# Shaping a minibinder against a thioredoxin-type target

The target is a thiol-disulfide isomerase or thioredoxin from Nevskiaceae. Its binding site consists mostly of loops, with a few helical residues alongside.

Target sequence: MRCCTLLLLLLLCGAAQARGLENRAAPALHATTLDGSSYSLAAHRGELVIVNFWASWCAPCQEELPAFEAYYRAHRDEGLSVLAINTDDPEQLDKVRHIAAQYSFPTALIAQLQAPGYGRIWRLPISFVIDRDGVLRFDGGAGQRKLWDLPSLEQELRPLLQATAAPTR

The starting design, a helical minibinder of 77 residues: QDEFEEALDYIFKTAKNDEQKKIALKFLFKRILGDFSEEDLEKFHEKLKGKKTPSPELKKEFAEFMRRKIEEKRRRQ

Co-folded model of the target and the binder:
Amino acid sequence: MRCCTLLLLLLLCGAAQARGLENRAAPALHATTLDGSSYSLAAHRGELVIVNFWASWCAPCQEELPAFEAYYRAHRDEGLSVLAINTDDPEQLDKVRHIAAQYSFPTALIAQLQAPGYGRIWRLPISFVIDRDGVLRFDGGAGQRKLWDLPSLEQELRPLLQATAAPTR
Amino acid sequence: QDEFEEALDYIFKTAKNDEQKKIALKFLFKRILGDFSEEDLEKFHEKLKGKKTPSPELKKEFAEFMRRKIEEKRRRQ
Repeated sequence: MRCCTLLLLLLLCGAAQARGLENRAAPALHATTLDGSSYSLAAHRGELVIVNFWASWCAPCQEELPAFEAYYRAHRDEGLSVLAINTDDPEQLDKVRHIAAQYSFPTALIAQLQAPGYGRIWRLPISFVIDRDGVLRFDGGAGQRKLWDLPSLEQELRPLLQATAAPTR
Repeated sequence: QDEFEEALDYIFKTAKNDEQKKIALKFLFKRILGDFSEEDLEKFHEKLKGKKTPSPELKKEFAEFMRRKIEEKRRRQ
């Protein structure tokens, strides 16, 4: 009985295989943003979507957010959507609102996020990139940590941003 | 390749000081354990204070603690 219990514990704690999300339909995602608006991934079909998880105490997140802002400002009229998800404790809400006010993309608190298919968010920063067809093309929760800057956003996401250069009529 | 040992490494990479280490540790407890005691949080925070990197012994201790707490929570459900 002890061996069976230890084996079950070890399997559950150390053996969960991360489900490969890349190149598959992105799981559903819904949030209420800080301004009270509803955000639904499905409603952004046709746009390139970046979902980014951050916290006020996360130094690499603070380096990354300005790059997302610059990229968003440059390309929002080209069908780019950015949703920032803040993971701070509720007691930090005033600080979070102050930081979020510096950026033009919407922010939602993780408590107001419904995204069960994206797994547990315990590392930061983590981002996901969903193409215009709703296919997840970058899973920031998999593999080695990726830190975005503006040059890498421009270079690596350009094919995804340009994939629907002209809608057919 | 232990996910909890990796998580402790990320705390040291993302936090600039001991206060931020506690906040990051609390974040990890909340996201993985849900409910947790302040006593357990303080216990591990004291072990992280003043260190630049987590020792292998500390990483193993942390991973064993996290797994024990996850199993305890499952038994209560």

The binder's first two helices face target residues that include Trp57, Asp89, Arg120 through Leu124, and Arg145. All structures and outcomes here come from computation, not from experiment. Each trial is compared with the reference, the best design up to that point.

## Around the target's two tryptophans

Problem 1. Does changing binder Ile23 to Lys make it stick better to the target?

Solution. Yes, predicted binding improves greatly. Both side chains lie against target Trp57 from helix 2. Binder Lys26 gains close contact with target Asp89, while binder Ile32 loses target Arg120. Lysine may suit this spot because its carbon chain covers the ring while its charge reaches water. Yet it also sits near the target's positive Lys95, so the contacts do not explain the size of the gain. Lys23 is carried forward.

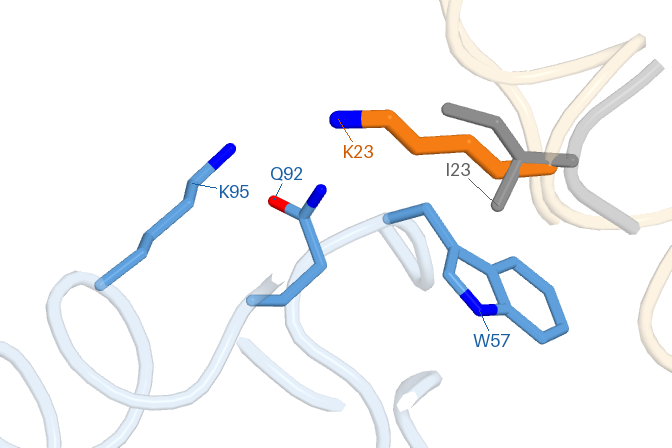
Ile23 to Lys near target Trp57, Gln92 and Lys95, with the old side chain gray, the new one orange and target residues blue. These views use one predicted model apiece and draw its polar contacts as dashes; the text goes by what most predictions agree on, which may be fewer bonds.

Problem 2. Is Glu3 to Trp, in binder helix 1, an upgrade or a downgrade?

Solution. Neither; it is predicted to be a sideways move. Glutamate only grazes target Trp122, whereas tryptophan rests against it, and binder Ile32 regains target Arg120. A ring so near the end of the chain may be too exposed to add much. Glu3 stays.

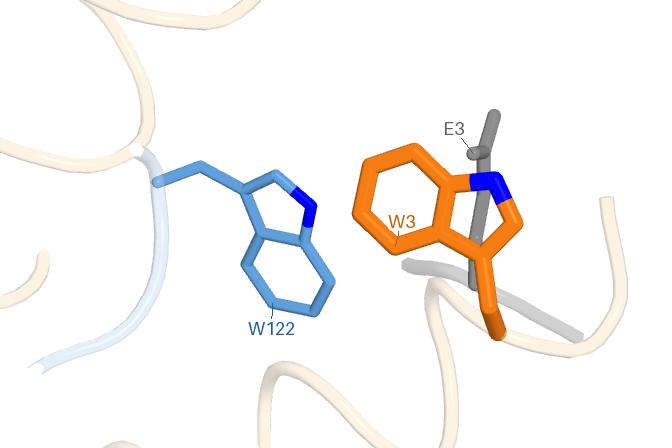
Glu3 to Trp beside target Trp122.

Problem 3. If you try Tyr10 to Trp in the binder, what outcome do you anticipate?

Solution. An improvement in predicted binding. From helix 1, either ring contacts target Arg123 and Leu124 and hydrogen bonds to the Leu124 backbone. Tryptophan gives up target Arg145 and reaches Trp57, while binder Phe27 and Arg31 add contacts with target Arg123 and Arg120, respectively. The larger ring probably spans the two loops better without sacrificing the hydrogen bond. Trp10 joins the reference.

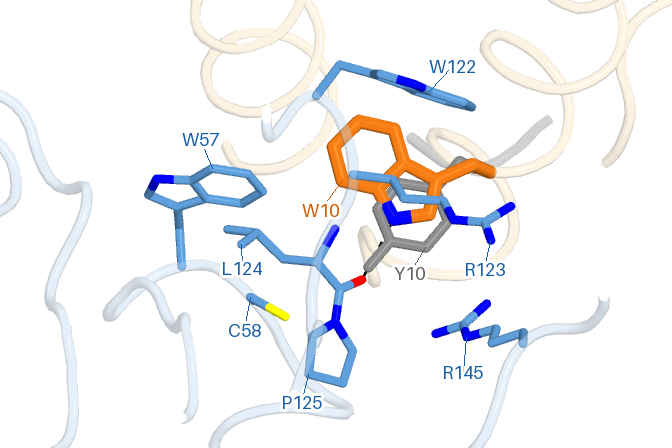
Tyr10 to Trp among target residues including Trp57, Arg123, Leu124 and Arg145.

## The inner face of helix 2

Problem 4. What happens when the binder carries Ala24 to Met?

Solution. Binding is predicted to deteriorate. Methionine touches target Trp57 as alanine does, but binder Trp10 loses that ring, and binder Thr14 loses both target Cys58 and its backbone hydrogen bond with Ala59. The extra bulk seems to push helix 1 away from the target. Ala24 stays.

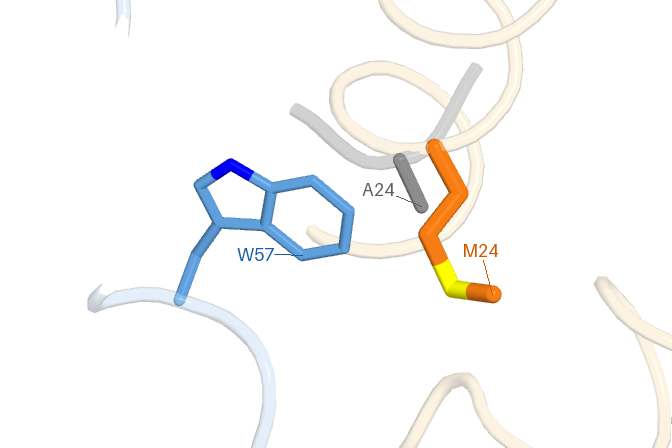
Ala24 to Met beside target Trp57.

Problem 5. Would the Ala24 to Ile variant bind better or worse than the reference?

Solution. Far worse, by prediction. Contact with target Trp57 persists, but binder Thr14 now separates from target Pro60 as well as Cys58, and again loses the Ala59 hydrogen bond. Isoleucine branches next to the backbone, so it probably has less freedom than methionine to bend out of a tight space. Alanine is retained.

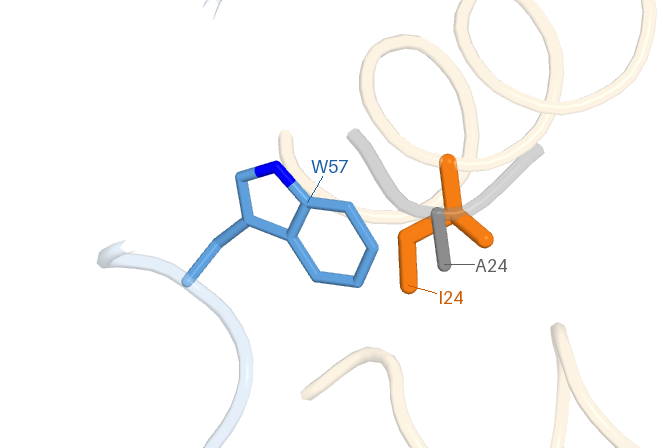
Ala24 to Ile beside target Trp57.

Problem 6. Does Arg31 to Gln help the binder hold the target?

Solution. No, predicted binding stays roughly where it is. Glutamine keeps the contacts with target Ile121 and Trp122, and its backbone still hydrogen bonds to Arg120. Arginine's hydrogen bond to the Ile121 backbone disappears, apparently at little cost. The reference keeps Arg31.

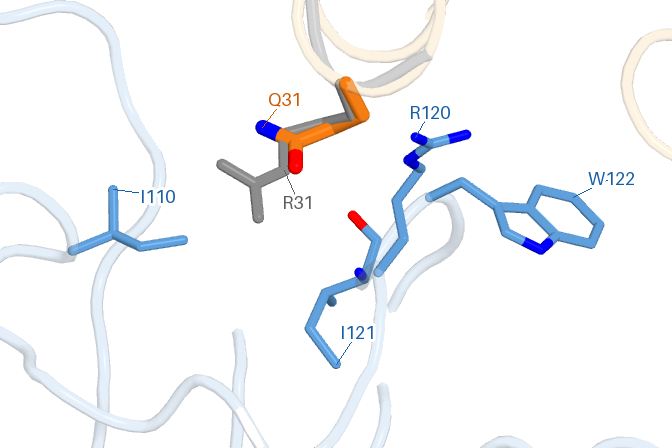
Arg31 to Gln with target Ile110, Arg120, Ile121 and Trp122.

Problem 7. For binding, is the binder substitution Phe27 to Asp an upgrade or a downgrade?

Solution. A large predicted downgrade. Phenylalanine nestles among target Trp57, Thr87 and the stretch from Ile121 to Leu124. With aspartate, no reliable bound arrangement emerges, so there are no new contacts to inspect. A short, charged group would likely leave this largely nonpolar pocket unfilled and be costly to remove from water. Phe27 stays.

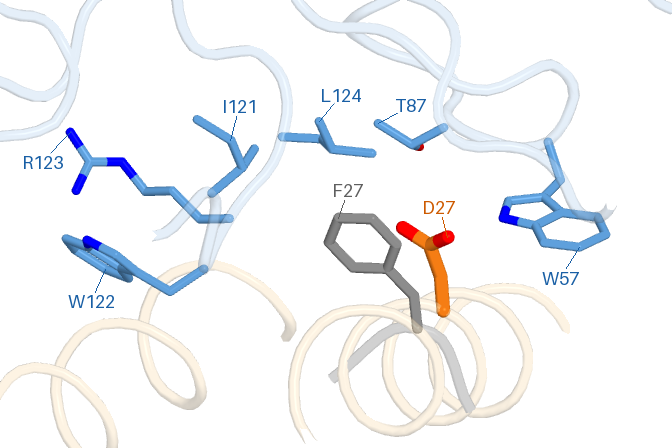
Phe27 to Asp with target Trp57, Thr87 and Ile121 through Leu124.

## The end of helix 1 and its surroundings

Problem 8. What do you anticipate from combining Thr14 to Trp with Gln20 to Leu in the binder?

Solution. A steep decline in computed binding. Trp14 keeps threonine's contacts with target Trp57, Cys58 and Pro60 but lacks the backbone hydrogen bond with Ala59. On helix 2, Leu20 only brushes Trp57, where glutamine lies against it. Binder Trp10 and Ala24 also lose Trp57, and binder Lys16 loses Ala59. A new salt bridge from binder Glu3 to target Arg120 does not compensate. Crowding is plausible, though neither substitution is tested alone. Both are dropped.

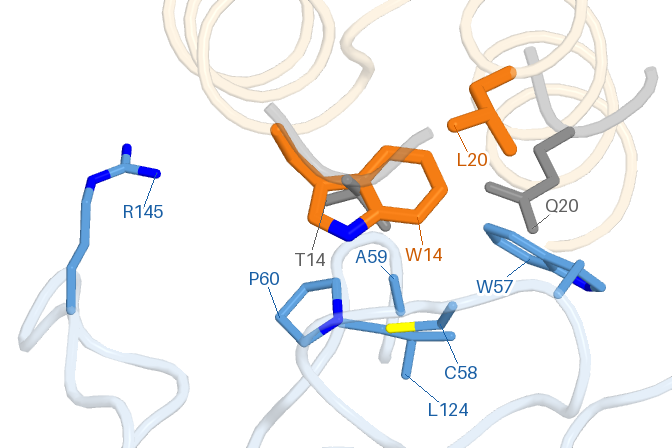
Thr14 to Trp and Gln20 to Leu near target Trp57, Cys58, Ala59 and Pro60.

Problem 9. What happens to binding when binder Lys13 changes to Ile?

Solution. It is expected to weaken. Lysine hardly meets target Arg145, and isoleucine makes fuller contact. However, binder Thr14 loses its hydrogen bond with target Ala59, and binder Gln20 leaves target Trp57. The local gain may come at the price of a shifted fit, and Ile13 is not kept.

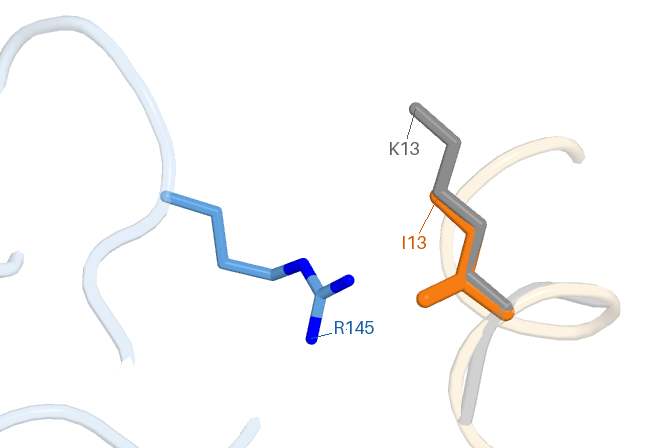
Lys13 to Ile near target Arg145, with the old binder overlaid on the new pose.

Problem 10. Would a binder with Lys13 to Glu and Ile32 to Phe bind better or worse?

Solution. Better than the reference, as modelled. Glu13 replaces a like charge near target Arg145 with a salt bridge. On helix 2, Phe32 retains isoleucine's contact with target Trp122 and adds Arg120. Binder Trp10 also gains Trp122, while binder Phe27 loses target Arg123 and binder Arg31 shifts its packing from target Ile121 to Arg120. Charge pairing and a broader ring could each help, but their shares cannot be separated. Both are carried forward.

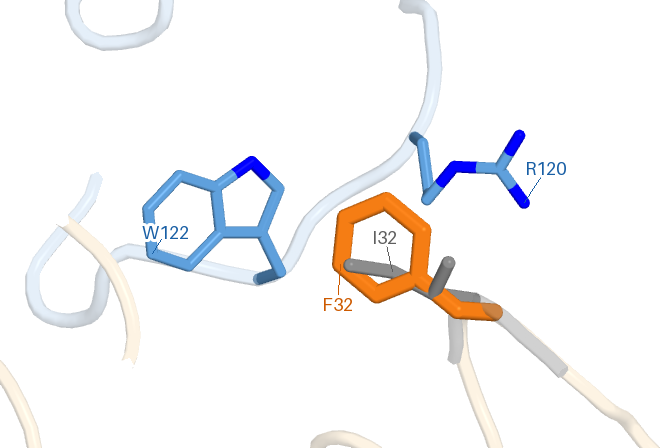
Ile32 to Phe beside target Arg120 and Trp122.

## Across the paired helices

Problem 11. Do Ala7 to Met and Ala24 to Arg together make the binder stick better?

Solution. No, they make predicted binding worse. Like the alanines, Met7 meets target Trp122 and Arg24 meets target Trp57. Binder Glu3 gains contact with Trp122, but binder Thr14 loses target Pro60 and the Ala59 hydrogen bond, and binder Lys16 leaves Ala59. This resembles the earlier enlargements at position 24, although Met7 may contribute. Neither is kept.

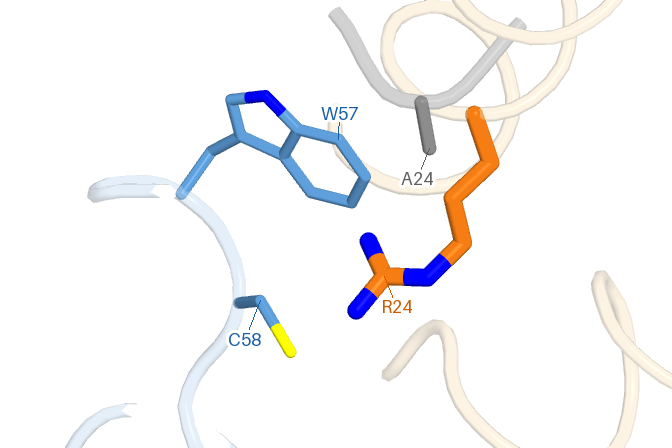
Ala24 to Arg beside target Trp57 and Cys58.

Problem 12. Is Phe29 to Tyr, in binder helix 2, a step up or down?

Solution. Neither; the prediction is a sideways move. Neither ring makes lasting contact with the target, so the added hydroxyl presumably has no partner there. Phe29 stays.

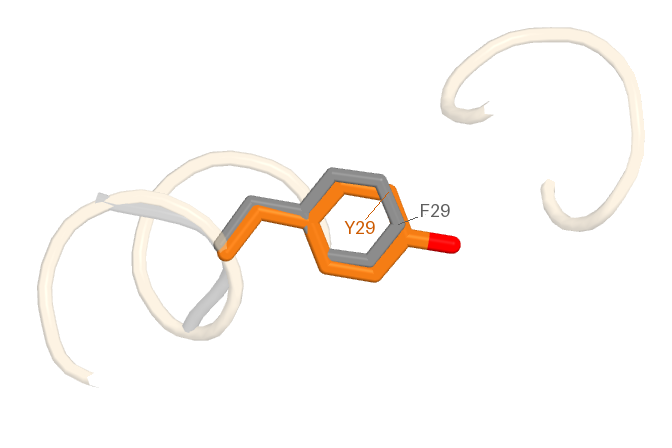
Phe29 to Tyr, with no target residue near enough to draw.

Problem 13. What would you expect from binder Phe27 to Gln?

Solution. A decline in predicted binding. Glutamine still touches target Trp57 and Leu124, and replaces the ring's packing against Thr87 and Trp122 with hydrogen bonds to Thr87 and the Trp122 backbone. Binder Thr14 loses its bond with target Ala59. The pocket appears to tolerate a neutral amide better than aspartate, but still prefers the ring, which stays.

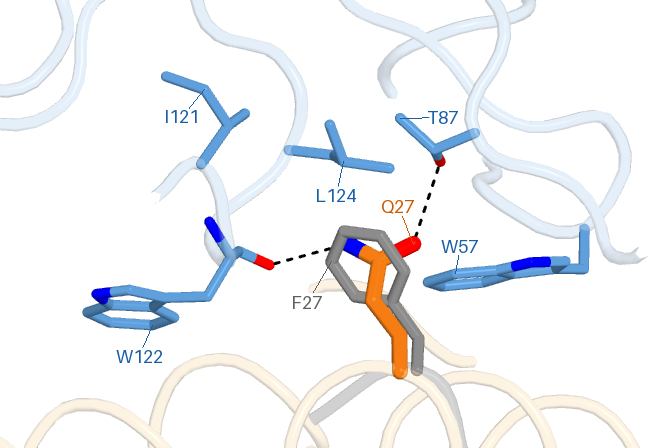
Phe27 to Gln among target Trp57, Thr87, Ile121, Trp122 and Leu124.

## The target's arginines and the nearby rings

Problem 14. What happens when the binder carries Glu6 to Asp and Glu13 to Asp?

Solution. Predicted binding stays level. Shortening these helix 1 side chains removes their salt bridges with target Arg123 and Arg145. Asp6 merely skims target Trp122, and Asp13 scarcely reaches Arg145. The bridges may be worth little in water, or a new hydrogen bond from binder Thr14 to Arg145 may offset their loss. Both glutamates remain.

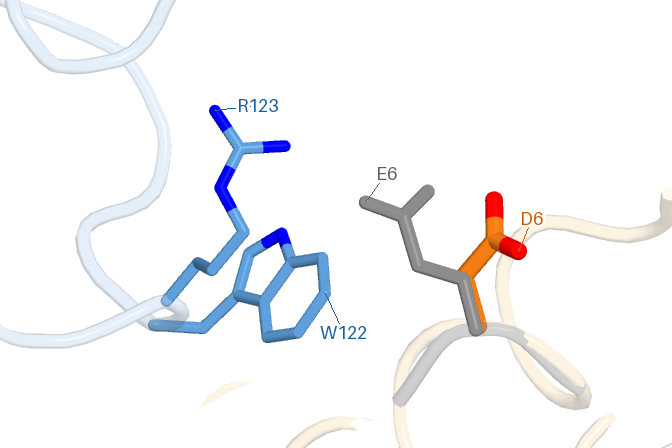
Glu6 to Asp near target Trp122 and Arg123.

Problem 15. Would the Arg31 to Asp variant bind better or worse than the reference?

Solution. Neither; it is computed to be about the same. Aspartate keeps contact with target Trp122 and forms a salt bridge with Arg120. The hydrogen bonds to target Arg120 and Ile121 go, as does binder Phe32's contact with Arg120. Gains and losses may cancel, and Arg31 stays.

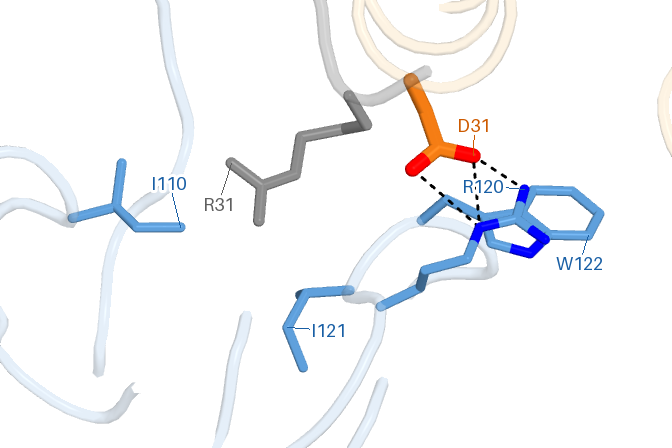
Arg31 to Asp with target Ile110, Arg120, Ile121 and Trp122.

Problem 16. Does pairing Ala24 to Met with Lys43 to Glu improve the binder's grip?

Solution. No, predicted binding worsens. Position 43, on helix 3, has no stable target contact with either side chain. Met24 still meets target Trp57, but binder Gln20 loses that ring and binder Thr14 loses its bond with target Ala59, even as binder Glu3 gains target Trp122. Methionine alone is also unfavorable, making it the likelier cause. Neither substitution is kept.

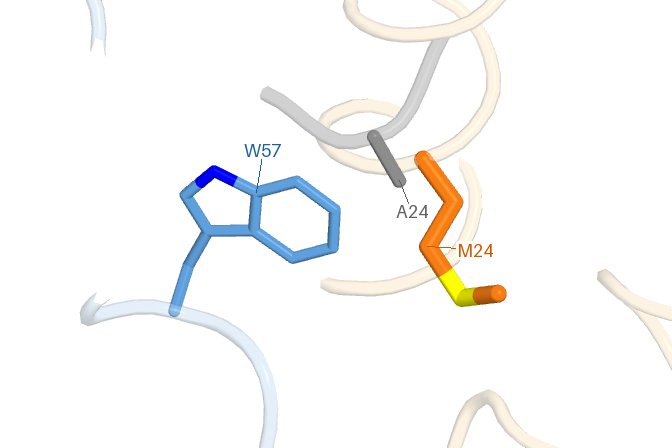
Ala24 to Met next to target Trp57.

Problem 17. Is Phe27 to Trp with Arg31 to Glu an upgrade or a downgrade for the binder?

Solution. Neither; modelled binding moves sideways. Trp27 preserves the contacts with target Trp57, Thr87, Trp122 and Leu124 and adds a hydrogen bond to the Trp122 backbone. Glu31 keeps Trp122 and its backbone bond to target Arg120, but touches Ile121 without arginine's hydrogen bond. The pocket seems to accept another aromatic ring, at least in this pairing. The reference is unchanged.

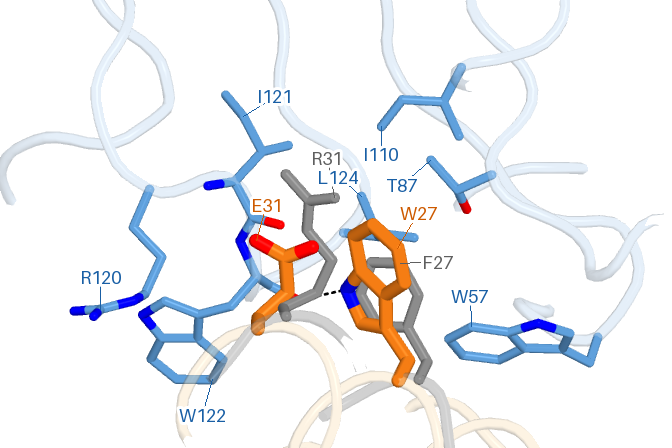
Phe27 to Trp and Arg31 to Glu among target residues including Trp57, Thr87, Arg120 and Trp122.

## The whole interface

The best design is that of trial 10, carrying Tyr10 to Trp, Lys13 to Glu, Ile23 to Lys and Ile32 to Phe. It is predicted to bind far better than the start, with a confidently modelled interface.

Final sequence: QDEFEEALDWIFETAKNDEQKKKALKFLFKRFLGDFSEEDLEKFHEKLKGKKTPSPELKKEFAEFMRRKIEEKRRRQ

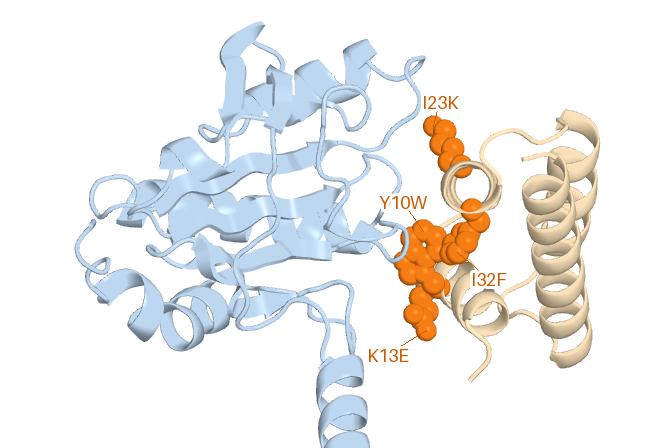
The final complex, with the target pale blue, the binder pale orange and side chains that differ from the start as orange spheres.

The predictions favor aromatic binder residues between target Trp57 and Trp122: tryptophan at 10, which also hydrogen bonds to the target's Leu124 backbone, and phenylalanine, or perhaps tryptophan, at 27. They strongly prefer lysine to isoleucine at 23, and favor Glu13 and Phe32 as a pair. Binder Lys26 and Lys30 form salt bridges with target Asp89, though their worth is untested. Position 31 accepts positive, neutral and negative side chains.

The predictions disfavor aspartate or glutamine at 27, isoleucine at 13, and the combination of Trp14 with Leu20. They also favor keeping position 24 as small as alanine, apparently so that binder Thr14 can stay close to target Cys58 through Pro60 and hold its backbone hydrogen bond with Ala59.